# An antibody Fv against an acyl-CoA dehydrogenase family protein

The surface we are looking at is mostly helical, with charged side chains set among hydrophobic ones and a tyrosine on each of two flanking loops. It belongs to an acyl-CoA dehydrogenase family protein from Eubacteriales, and our binder is an antibody Fv.

Here is the target: MDSGRISIATQALGIAQGAIDETINYVNQRKQFNKTIASFQNTQFKLAELQSKVDASRLMIWRAAMLKDQGAKYSKEAAMAKYYCSDVANEVVRTCLQLFGGYGYIDEFPIERMYRDAKITEIYEGTSEAQKMVIAKAIGLK

And here is the starting Fv: VH: EVQLVESGGGLVQPGGSLRLSCAASGYTFGDYDMHWVRQAPGKGLEWVARVFDVNGRVSYNQKFKGRFTLSVDNSKNTAYLQMNSLRAEDTAVYYCARGELFWWGQGTLVTVSS VL: DIQMTQSPSSLSASVGDRVTITCRSSQSVVTLAGIIYLHWYQQKPGKAPKLLIYTASNLASGVPSRFSGSGSGTDFTLTISSLQPEDFATYFCSQTYRRPVTFGQGTKVEIK

In silico complex, binder last:
Amino acid sequence: MDSGRISIATQALGIAQGAIDETINYVNQRKQFNKTIASFQNTQFKLAELQSKVDASRLMIWRAAMLKDQGAKYSKEAAMAKYYCSDVANEVVRTCLQLFGGYGYIDEFPIERMYRDAKITEIYEGTSEAQKMVIAKAIGLK
Amino acid sequence: EVQLVESGGGLVQPGGSLRLSCAASGYTFGDYDMHWVRQAPGKGLEWVARVFDVNGRVSYNQKFKGRFTLSVDNSKNTAYLQMNSLRAEDTAVYYCARGELFWWGQGTLVTVSS
Amino acid sequence: DIQMTQSPSSLSASVGDRVTITCRSSQSVVTLAGIIYLHWYQQKPGKAPKLLIYTASNLASGVPSRFSGSGSGTDFTLTISSLQPEDFATYFCSQTYRRPVTFGQGTKVEIK
Repeated sequence: MDSGRISIATQALGIAQGAIDETINYVNQRKQFNKTIASFQNTQFKLAELQSKVDASRLMIWRAAMLKDQGAKYSKEAAMAKYYCSDVANEVVRTCLQLFGGYGYIDEFPIERMYRDAKITEIYEGTSEAQKMVIAKAIGLK
Repeated sequence: EVQLVESGGGLVQPGGSLRLSCAASGYTFGDYDMHWVRQAPGKGLEWVARVFDVNGRVSYNQKFKGRFTLSVDNSKNTAYLQMNSLRAEDTAVYYCARGELFWWGQGTLVTVSS
Repeated sequence: DIQMTQSPSSLSASVGDRVTITCRSSQSVVTLAGIIYLHWYQQKPGKAPKLLIYTASNLASGVPSRFSGSGSGTDFTLTISSLQPEDFATYFCSQTYRRPVTFGQGTKVEIK
């Protein structure tokens, strides 16, 4: 369970980073109102926020993996990584889809499939609600 | 307690029209795709259409494109299937299903017969 | 379209038997992220399908552990390790990898 949660978090991280990379390529090339989508400040700020959350997720995964390698208890950290990373992945891909507009839900583009993949990571190895119960117990709530 | 409740089925003549409803509860309606799937008596399952939760775009099984229209009303947490130019072979139980088809309603029977 | 072929179409078995149902897809249903969009359903007469296994091998909530799924690529198996009276039903596989969503023709499991 705990090791599987780290693996799912890593999968979710890969999906999220892949979605950001695809979106950066798209918004640098596509135009609205005779400007690239990338040139609008709202787009820039949205993608900066999403990348920051992905980087935070990476750190949570690294923390859980380090504790596991040291032989320490890591159930809380594994649950945090799985819950947070899968939630971040879902948020990242949903936001990226909005930036793609009509092209984002065509099966031929990777972003729509990444969205479906991200939704699946939320239910692997227990839902986000199940992870929150693990975290709550570990932080001392009865 | 996700619940999907289909309604609007019944007997209709060939060439007629019918609108099915799928009332959803127990979750945030706009966070999941919704599908319609049908099953003719004694037959297998056949996918009809999907509405994508993020932007409302609908994908249809090409077999039904032009005759069936999937729409949603987010204020009522309800998906609809408008069926026009009905034929005898459209006789089936029609189900709505959420997401990757992990959650299903009970179905509503549509009978197309003269 | 991705065609889904189940085998057998029906089988007769006794309580306690091990039952194996296969499903073959005409193309791969696995994404680059490694997620397998192949699912198994149980359907009893007059009832909607019920999810048993999602993504080839993951047990749905509330489903008994005697159910298991396996497979990769295009070849998939549903196993019931020790058949119980409530398991007599029709079983379907489905792919949601690519539209249109498609289903196997079903496998009816009957009491011997």

Every structure and outcome you will see is computed, with no affinity measured. Numbering runs sequentially along each chain. Antibody residues carry VH or VL, and unlabelled residues are the target's. Each design makes one swap in the parent sequence, meaning the best so far, and is compared with it.

## CDR-L3 and the edge near Lys119

We begin with VL Val101Ile, at a CDR-L3 position with no lasting target contact. On this prediction, the swap makes binding no different. Isoleucine also stays clear of the target, so its extra carbon presumably has nothing to offer.

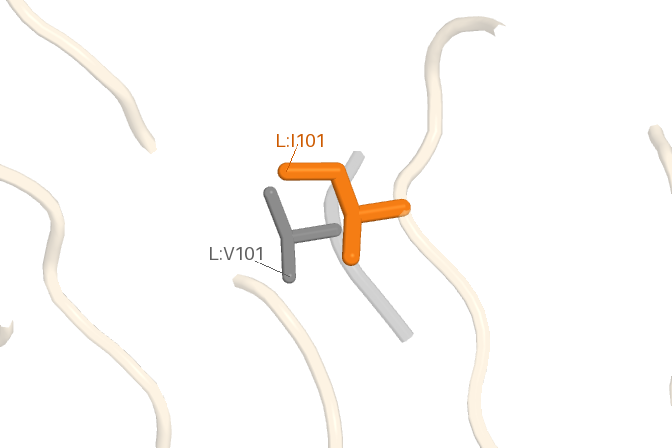
VL Val101Ile, with no target residue near enough to draw; close-ups show old side chains in gray, new ones in orange and target residues in blue. Each close-up shows one of several predicted models, with close polar atoms joined by dashes; the text counts only contacts that most of the models share.

Next is VH Asp31Glu in CDR-H1, where aspartate makes a backbone hydrogen bond to Lys119. The variant is modelled to engage the target about as strongly as the parent sequence. Glutamate keeps that bond, although VL Tyr37 loses touch with Ile120 and VL Arg99 loses its salt bridge to Asp107.

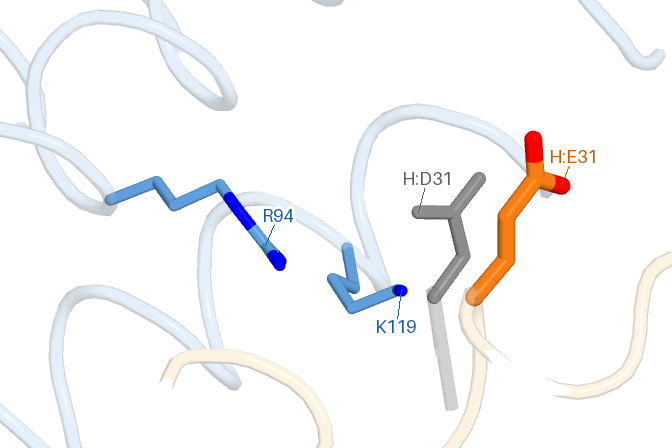
VH Asp31Glu with Arg94 and Lys119.

VH Asp31Thr removes the charge from that same Lys119 partner. Binding-wise, the prediction is essentially unchanged. The bond survives again, while VH Phe52 slips off Leu97. A backbone contact probably cares little which of these side chains is attached.

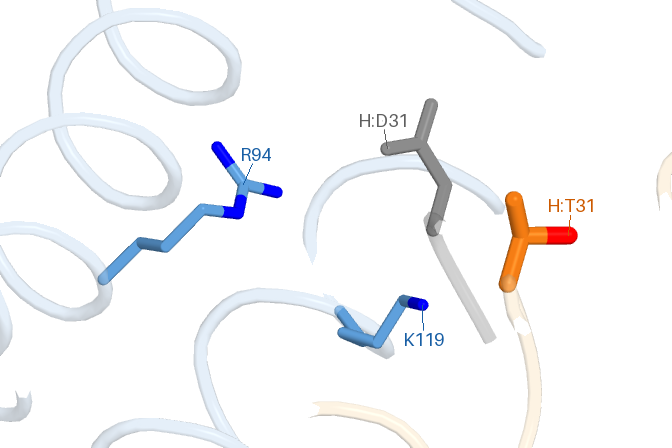
VH Asp31Thr with Arg94 and Lys119.

## Around Tyr124, Tyr115 and Arg116

VL Asn58Lys changes a CDR-L2 residue that rests against Tyr124. The expected effect on affinity is beneficial, and this becomes the parent sequence. Lysine still lies against Tyr124; elsewhere, VH Asn55 gains a hydrogen bond to Tyr105 and the VL Arg99 bridge to Asp107 goes. The longer, positive side chain may suit the aromatic ring, though the contacts do not settle the cause.

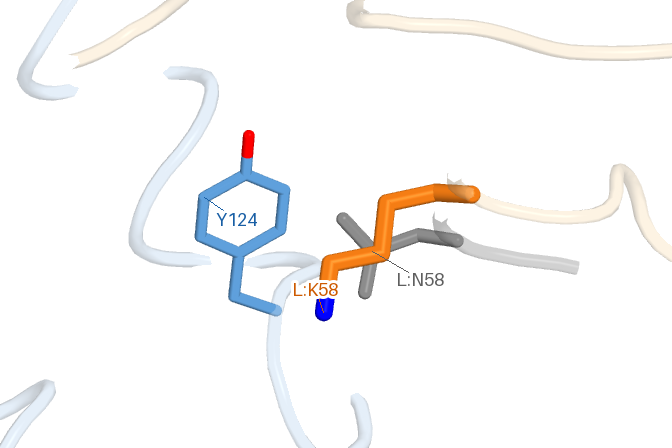
VL Asn58Lys with Tyr124.

VH Asp53Glu lengthens a CDR-H2 acid that bridges to Arg94 and Lys119, and both touches and hydrogen-bonds to Tyr115. Taken alone, it is predicted to bind about as tightly as the parent sequence. Glutamate retains the polar links, though the packing against Tyr115 and the VH Arg50 bridge to Glu112 disappear. Either acid seems able to serve this positive patch.

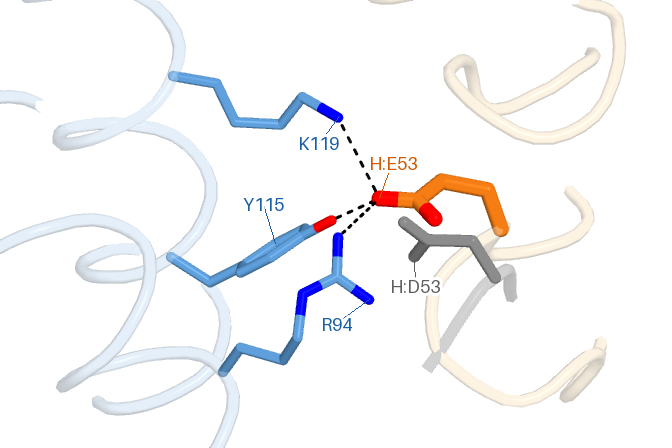
VH Asp53Glu with Arg94, Tyr115 and Lys119.

In CDR-L3, VL Thr96Ser trims a residue with a backbone hydrogen bond to Arg116. The prediction leaves binding much the same. Serine preserves the bond, suggesting the methyl group is dispensable. VL Lys58 also picks up a salt bridge to Glu125, without evident benefit.

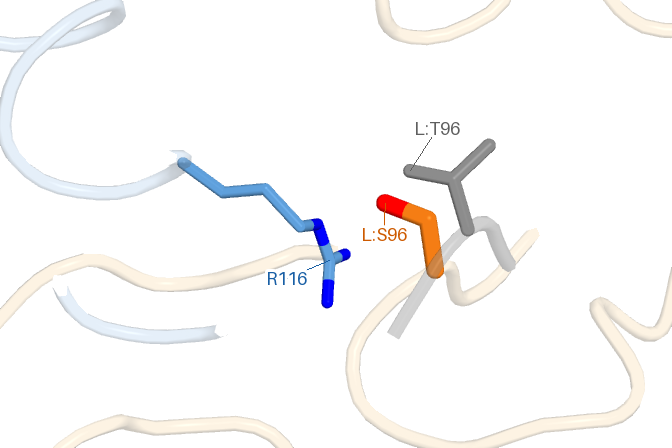
VL Thr96Ser with Arg116.

## The Tyr105 loop and the central helical patch

VH Arg57Tyr replaces a CDR-H2 arginine lying against Gly102 and Tyr105. This variant is computed to engage the target more strongly, so we carry it forward alongside VL Lys58. The new ring contacts just Tyr105. Plausibly, a fairly rigid aromatic group is a better neighbour for that ring than a flexible, charged chain.

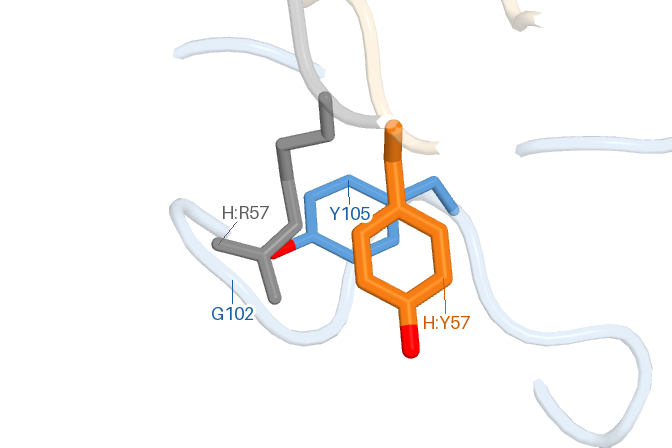
VH Arg57Tyr with Gly102 and Tyr105.

VL Ala33Ser alters a CDR-L1 residue that touches Ile15 and makes a backbone hydrogen bond to Gln11. Predicted binding is about unchanged. Serine keeps both and adds a hydrogen bond to Asp117, which may only repay the cost of taking those polar groups out of water.

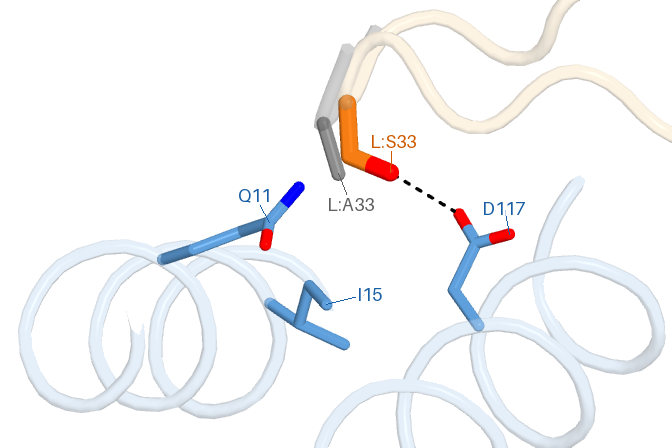
VL Ala33Ser with Gln11, Ile15 and Asp117.

VL Arg98Asn removes a positive CDR-L3 charge sitting near Arg113, itself positive. No real effect on affinity is expected. Asparagine only grazes Arg113, while VL Ile35 loses contact with Gln11 and VL Arg99 loses a hydrogen bond to the Tyr105 backbone. Perhaps the repulsion is mild, or those losses offset its relief.

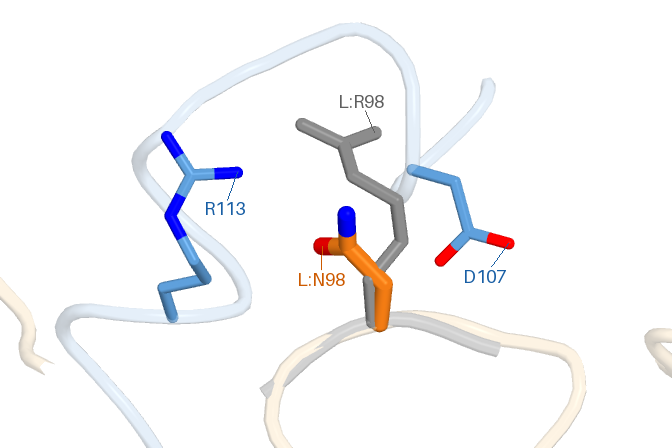
VL Arg98Asn with Asp107 and Arg113.

In CDR-H3 we have VH Glu100Tyr, where glutamate leans on Arg116 and forms a salt bridge with it. On its own, the swap is predicted to make the Fv bind far less tightly. No reliable bound arrangement emerges, so we cannot read new contacts. Losing the countercharge to Arg116, adding a bulky ring, or both could be responsible.

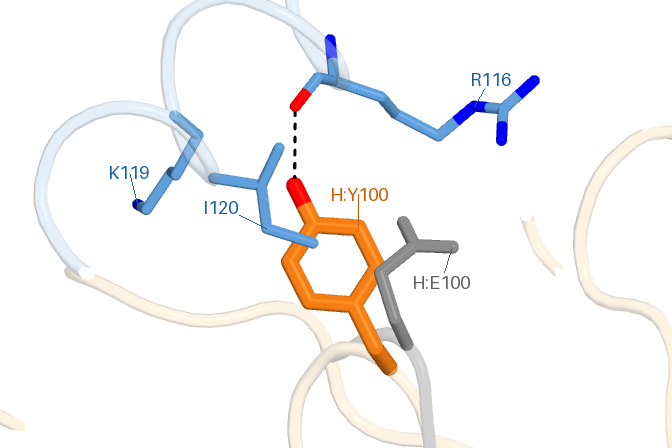
VH Glu100Tyr with Arg116, Lys119 and Ile120.

VL Tyr37Phe takes the hydroxyl off a CDR-L1 tyrosine. That residue nestles against Arg116 and Ile120, hydrogen-bonding to the Asp117 side chain and the backbone of Arg116 and Asp117. On this prediction, binding becomes much weaker. The complex cannot be placed with confidence, but since only the hydroxyl differs, its hydrogen bonds are very likely what matters.

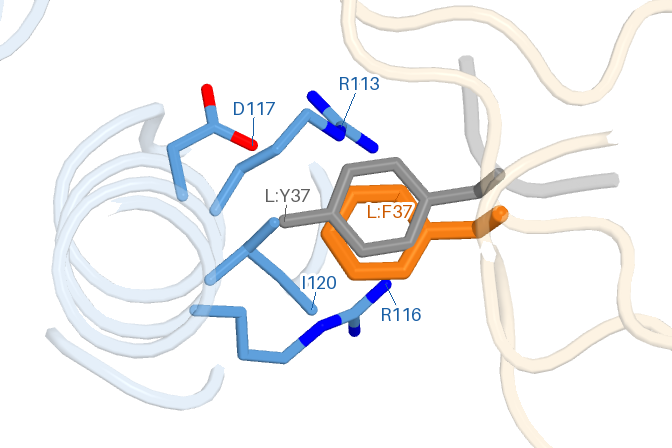
VL Tyr37Phe with Arg113, Arg116, Asp117 and Ile120.

VH Tyr57Phe makes the same chemical change in the ring beside Tyr105. The modelled variant engages the target about as strongly as the parent sequence. Phenylalanine keeps the contact, so here the ring appears sufficient.

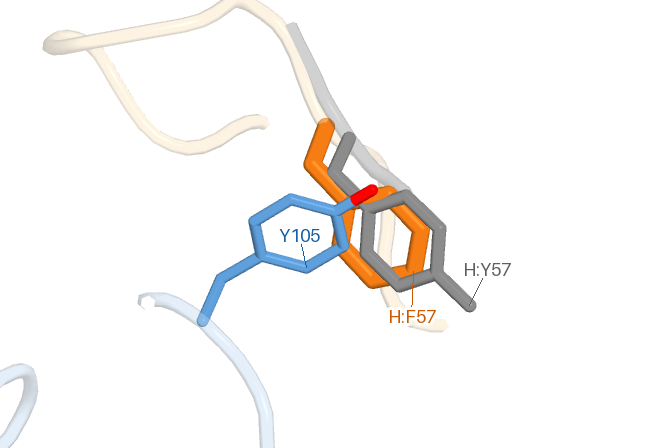
VH Tyr57Phe with Tyr105.

## The light chain near Ile120 and Arg116

VL Thr55Val changes a CDR-L2 residue that touches Ile120 and Tyr124 and hydrogen-bonds to the latter. Binding-wise, the variant is predicted to be about level. Valine gives up the hydrogen bond but maintains the packing, suggesting that shape counts for more here than polarity.

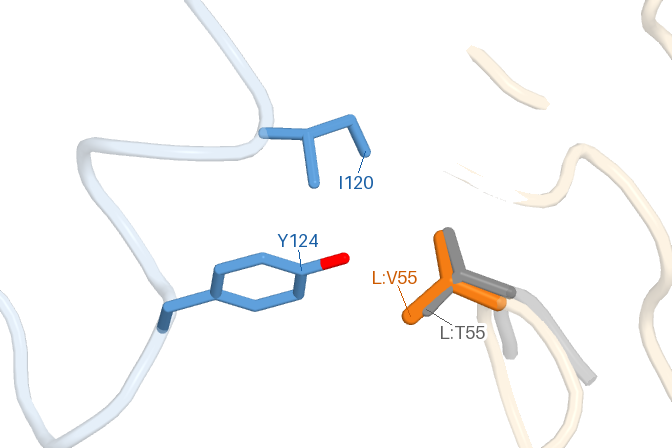
VL Thr55Val with Ile120 and Tyr124.

VL Thr96Gly strips the side chain from that backbone partner of Arg116. The expected effect on affinity is negligible. The hydrogen bond persists, although VH Phe102 loses contact with Ile120. Together with the serine design, this points to the main chain doing the work.

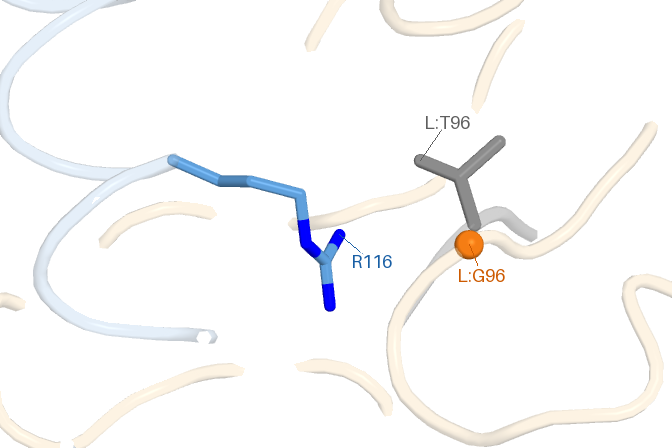
VL Thr96Gly with Arg116.

## CDR-H1 and CDR-H2

VH Met34Tyr changes a CDR-H1 residue with no persistent target contact. Taken alone, this variant may well bind more tightly, the prediction says, and it becomes the parent sequence. Tyrosine does not reach the target either. However, neighbouring VH Asp33 gains a hydrogen bond to Tyr115 and no longer sits close to the like-charged Glu112, while VH Asp53 loses its packing against Tyr115. The benefit may come indirectly, through repositioning the loop.

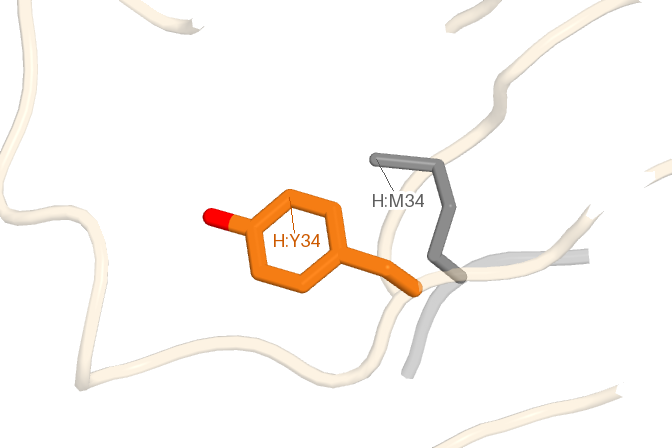
VH Met34Tyr, with no target residue near enough to draw.

Nearby, VH Tyr32Arg replaces a ring that only brushes Lys119. On this prediction, binding is far weaker. Arginine finds no steady partner. VH Asp53 loses its bridge to Lys119 and hydrogen bond to Tyr115, and VH Asp31 trades its backbone bond to Lys119 for a salt bridge. Extra packing around Arg116 does not compensate. The added positive charge, or the missing ring, may unsettle this polar network.

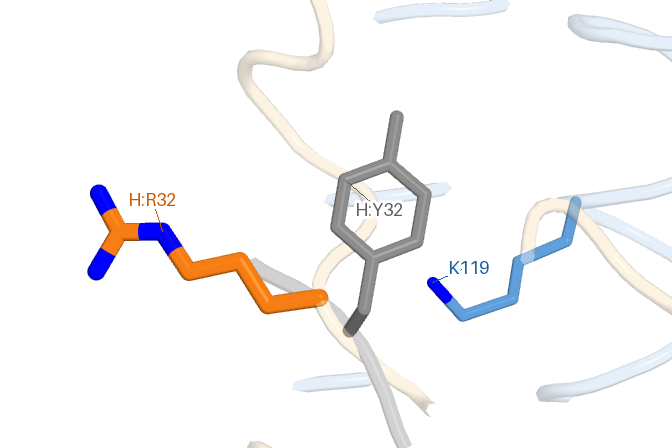
VH Tyr32Arg with Lys119.

VH Tyr57Arg exchanges the ring against Tyr105 for the original arginine, now with VH Tyr34 present. The variant is computed to engage the target less strongly than the parent sequence. Arginine touches Tyr105 and Ile106, hydrogen-bonds to their backbone and bridges to Glu112. Meanwhile, VH Phe52 leaves Tyr105, VH Asp33 loses its bond to Tyr115, and VH Asp53 loses its bridge to Arg94. Its new contacts seem to come at its neighbours' expense.

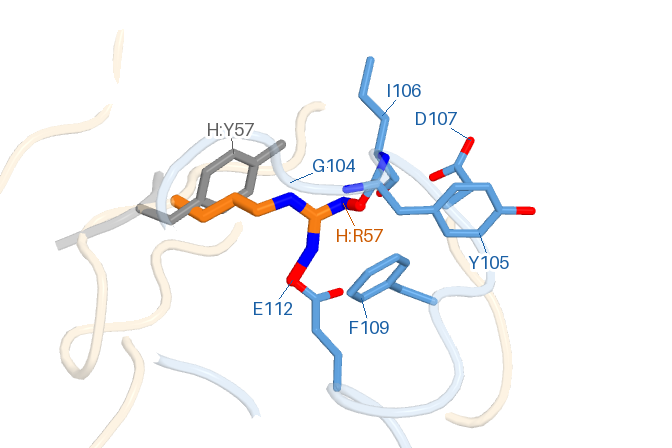
VH Tyr57Arg with Tyr105, Ile106, Asp107 and Glu112.

## The whole interface

The best design carries VL Asn58Lys, VH Arg57Tyr and VH Met34Tyr. It is predicted to bind far better than the starting Fv, with moderate confidence in the modelled interface.

Its sequence is: VH: EVQLVESGGGLVQPGGSLRLSCAASGYTFGDYDYHWVRQAPGKGLEWVARVFDVNGYVSYNQKFKGRFTLSVDNSKNTAYLQMNSLRAEDTAVYYCARGELFWWGQGTLVTVSS VL: DIQMTQSPSSLSASVGDRVTITCRSSQSVVTLAGIIYLHWYQQKPGKAPKLLIYTASKLASGVPSRFSGSGSGTDFTLTISSLQPEDFATYFCSQTYRRPVTFGQGTKVEIK

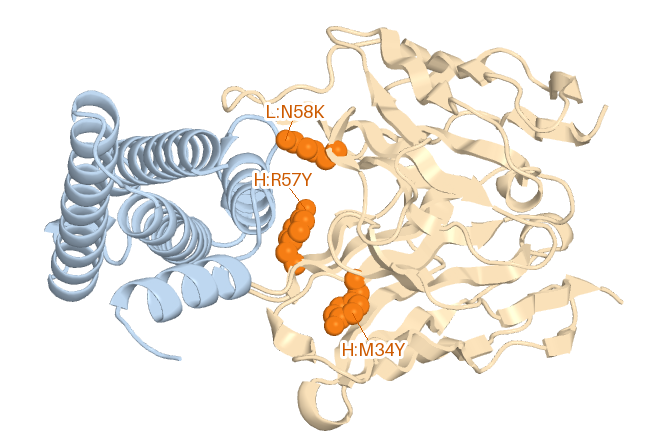
The final complex, with the target pale blue, the binder pale orange and side chains that differ from the start as orange spheres.

So what does this target want? At the centre, the predictions favor an acid at VH 100 facing Arg116, and a tyrosine at VL 37, hydroxyl included, beside Asp117. They favor an aromatic ring at VH 57 against Tyr105, lysine at VL 58 by Tyr124, and tyrosine at VH 34 behind the contact surface. Either acid at VH 53 serves Arg94 and Lys119, and threonine or valine at VL 55 fits against Ile120 and Tyr124. The backbone contacts at VH 31 and VL 96 tolerate every side chain tried.

The predictions argue against tyrosine at VH 100, phenylalanine at VL 37, and arginine at VH 32 or VH 57. They also favor judging any new hydrogen bond or salt bridge by what happens to the contacts around it.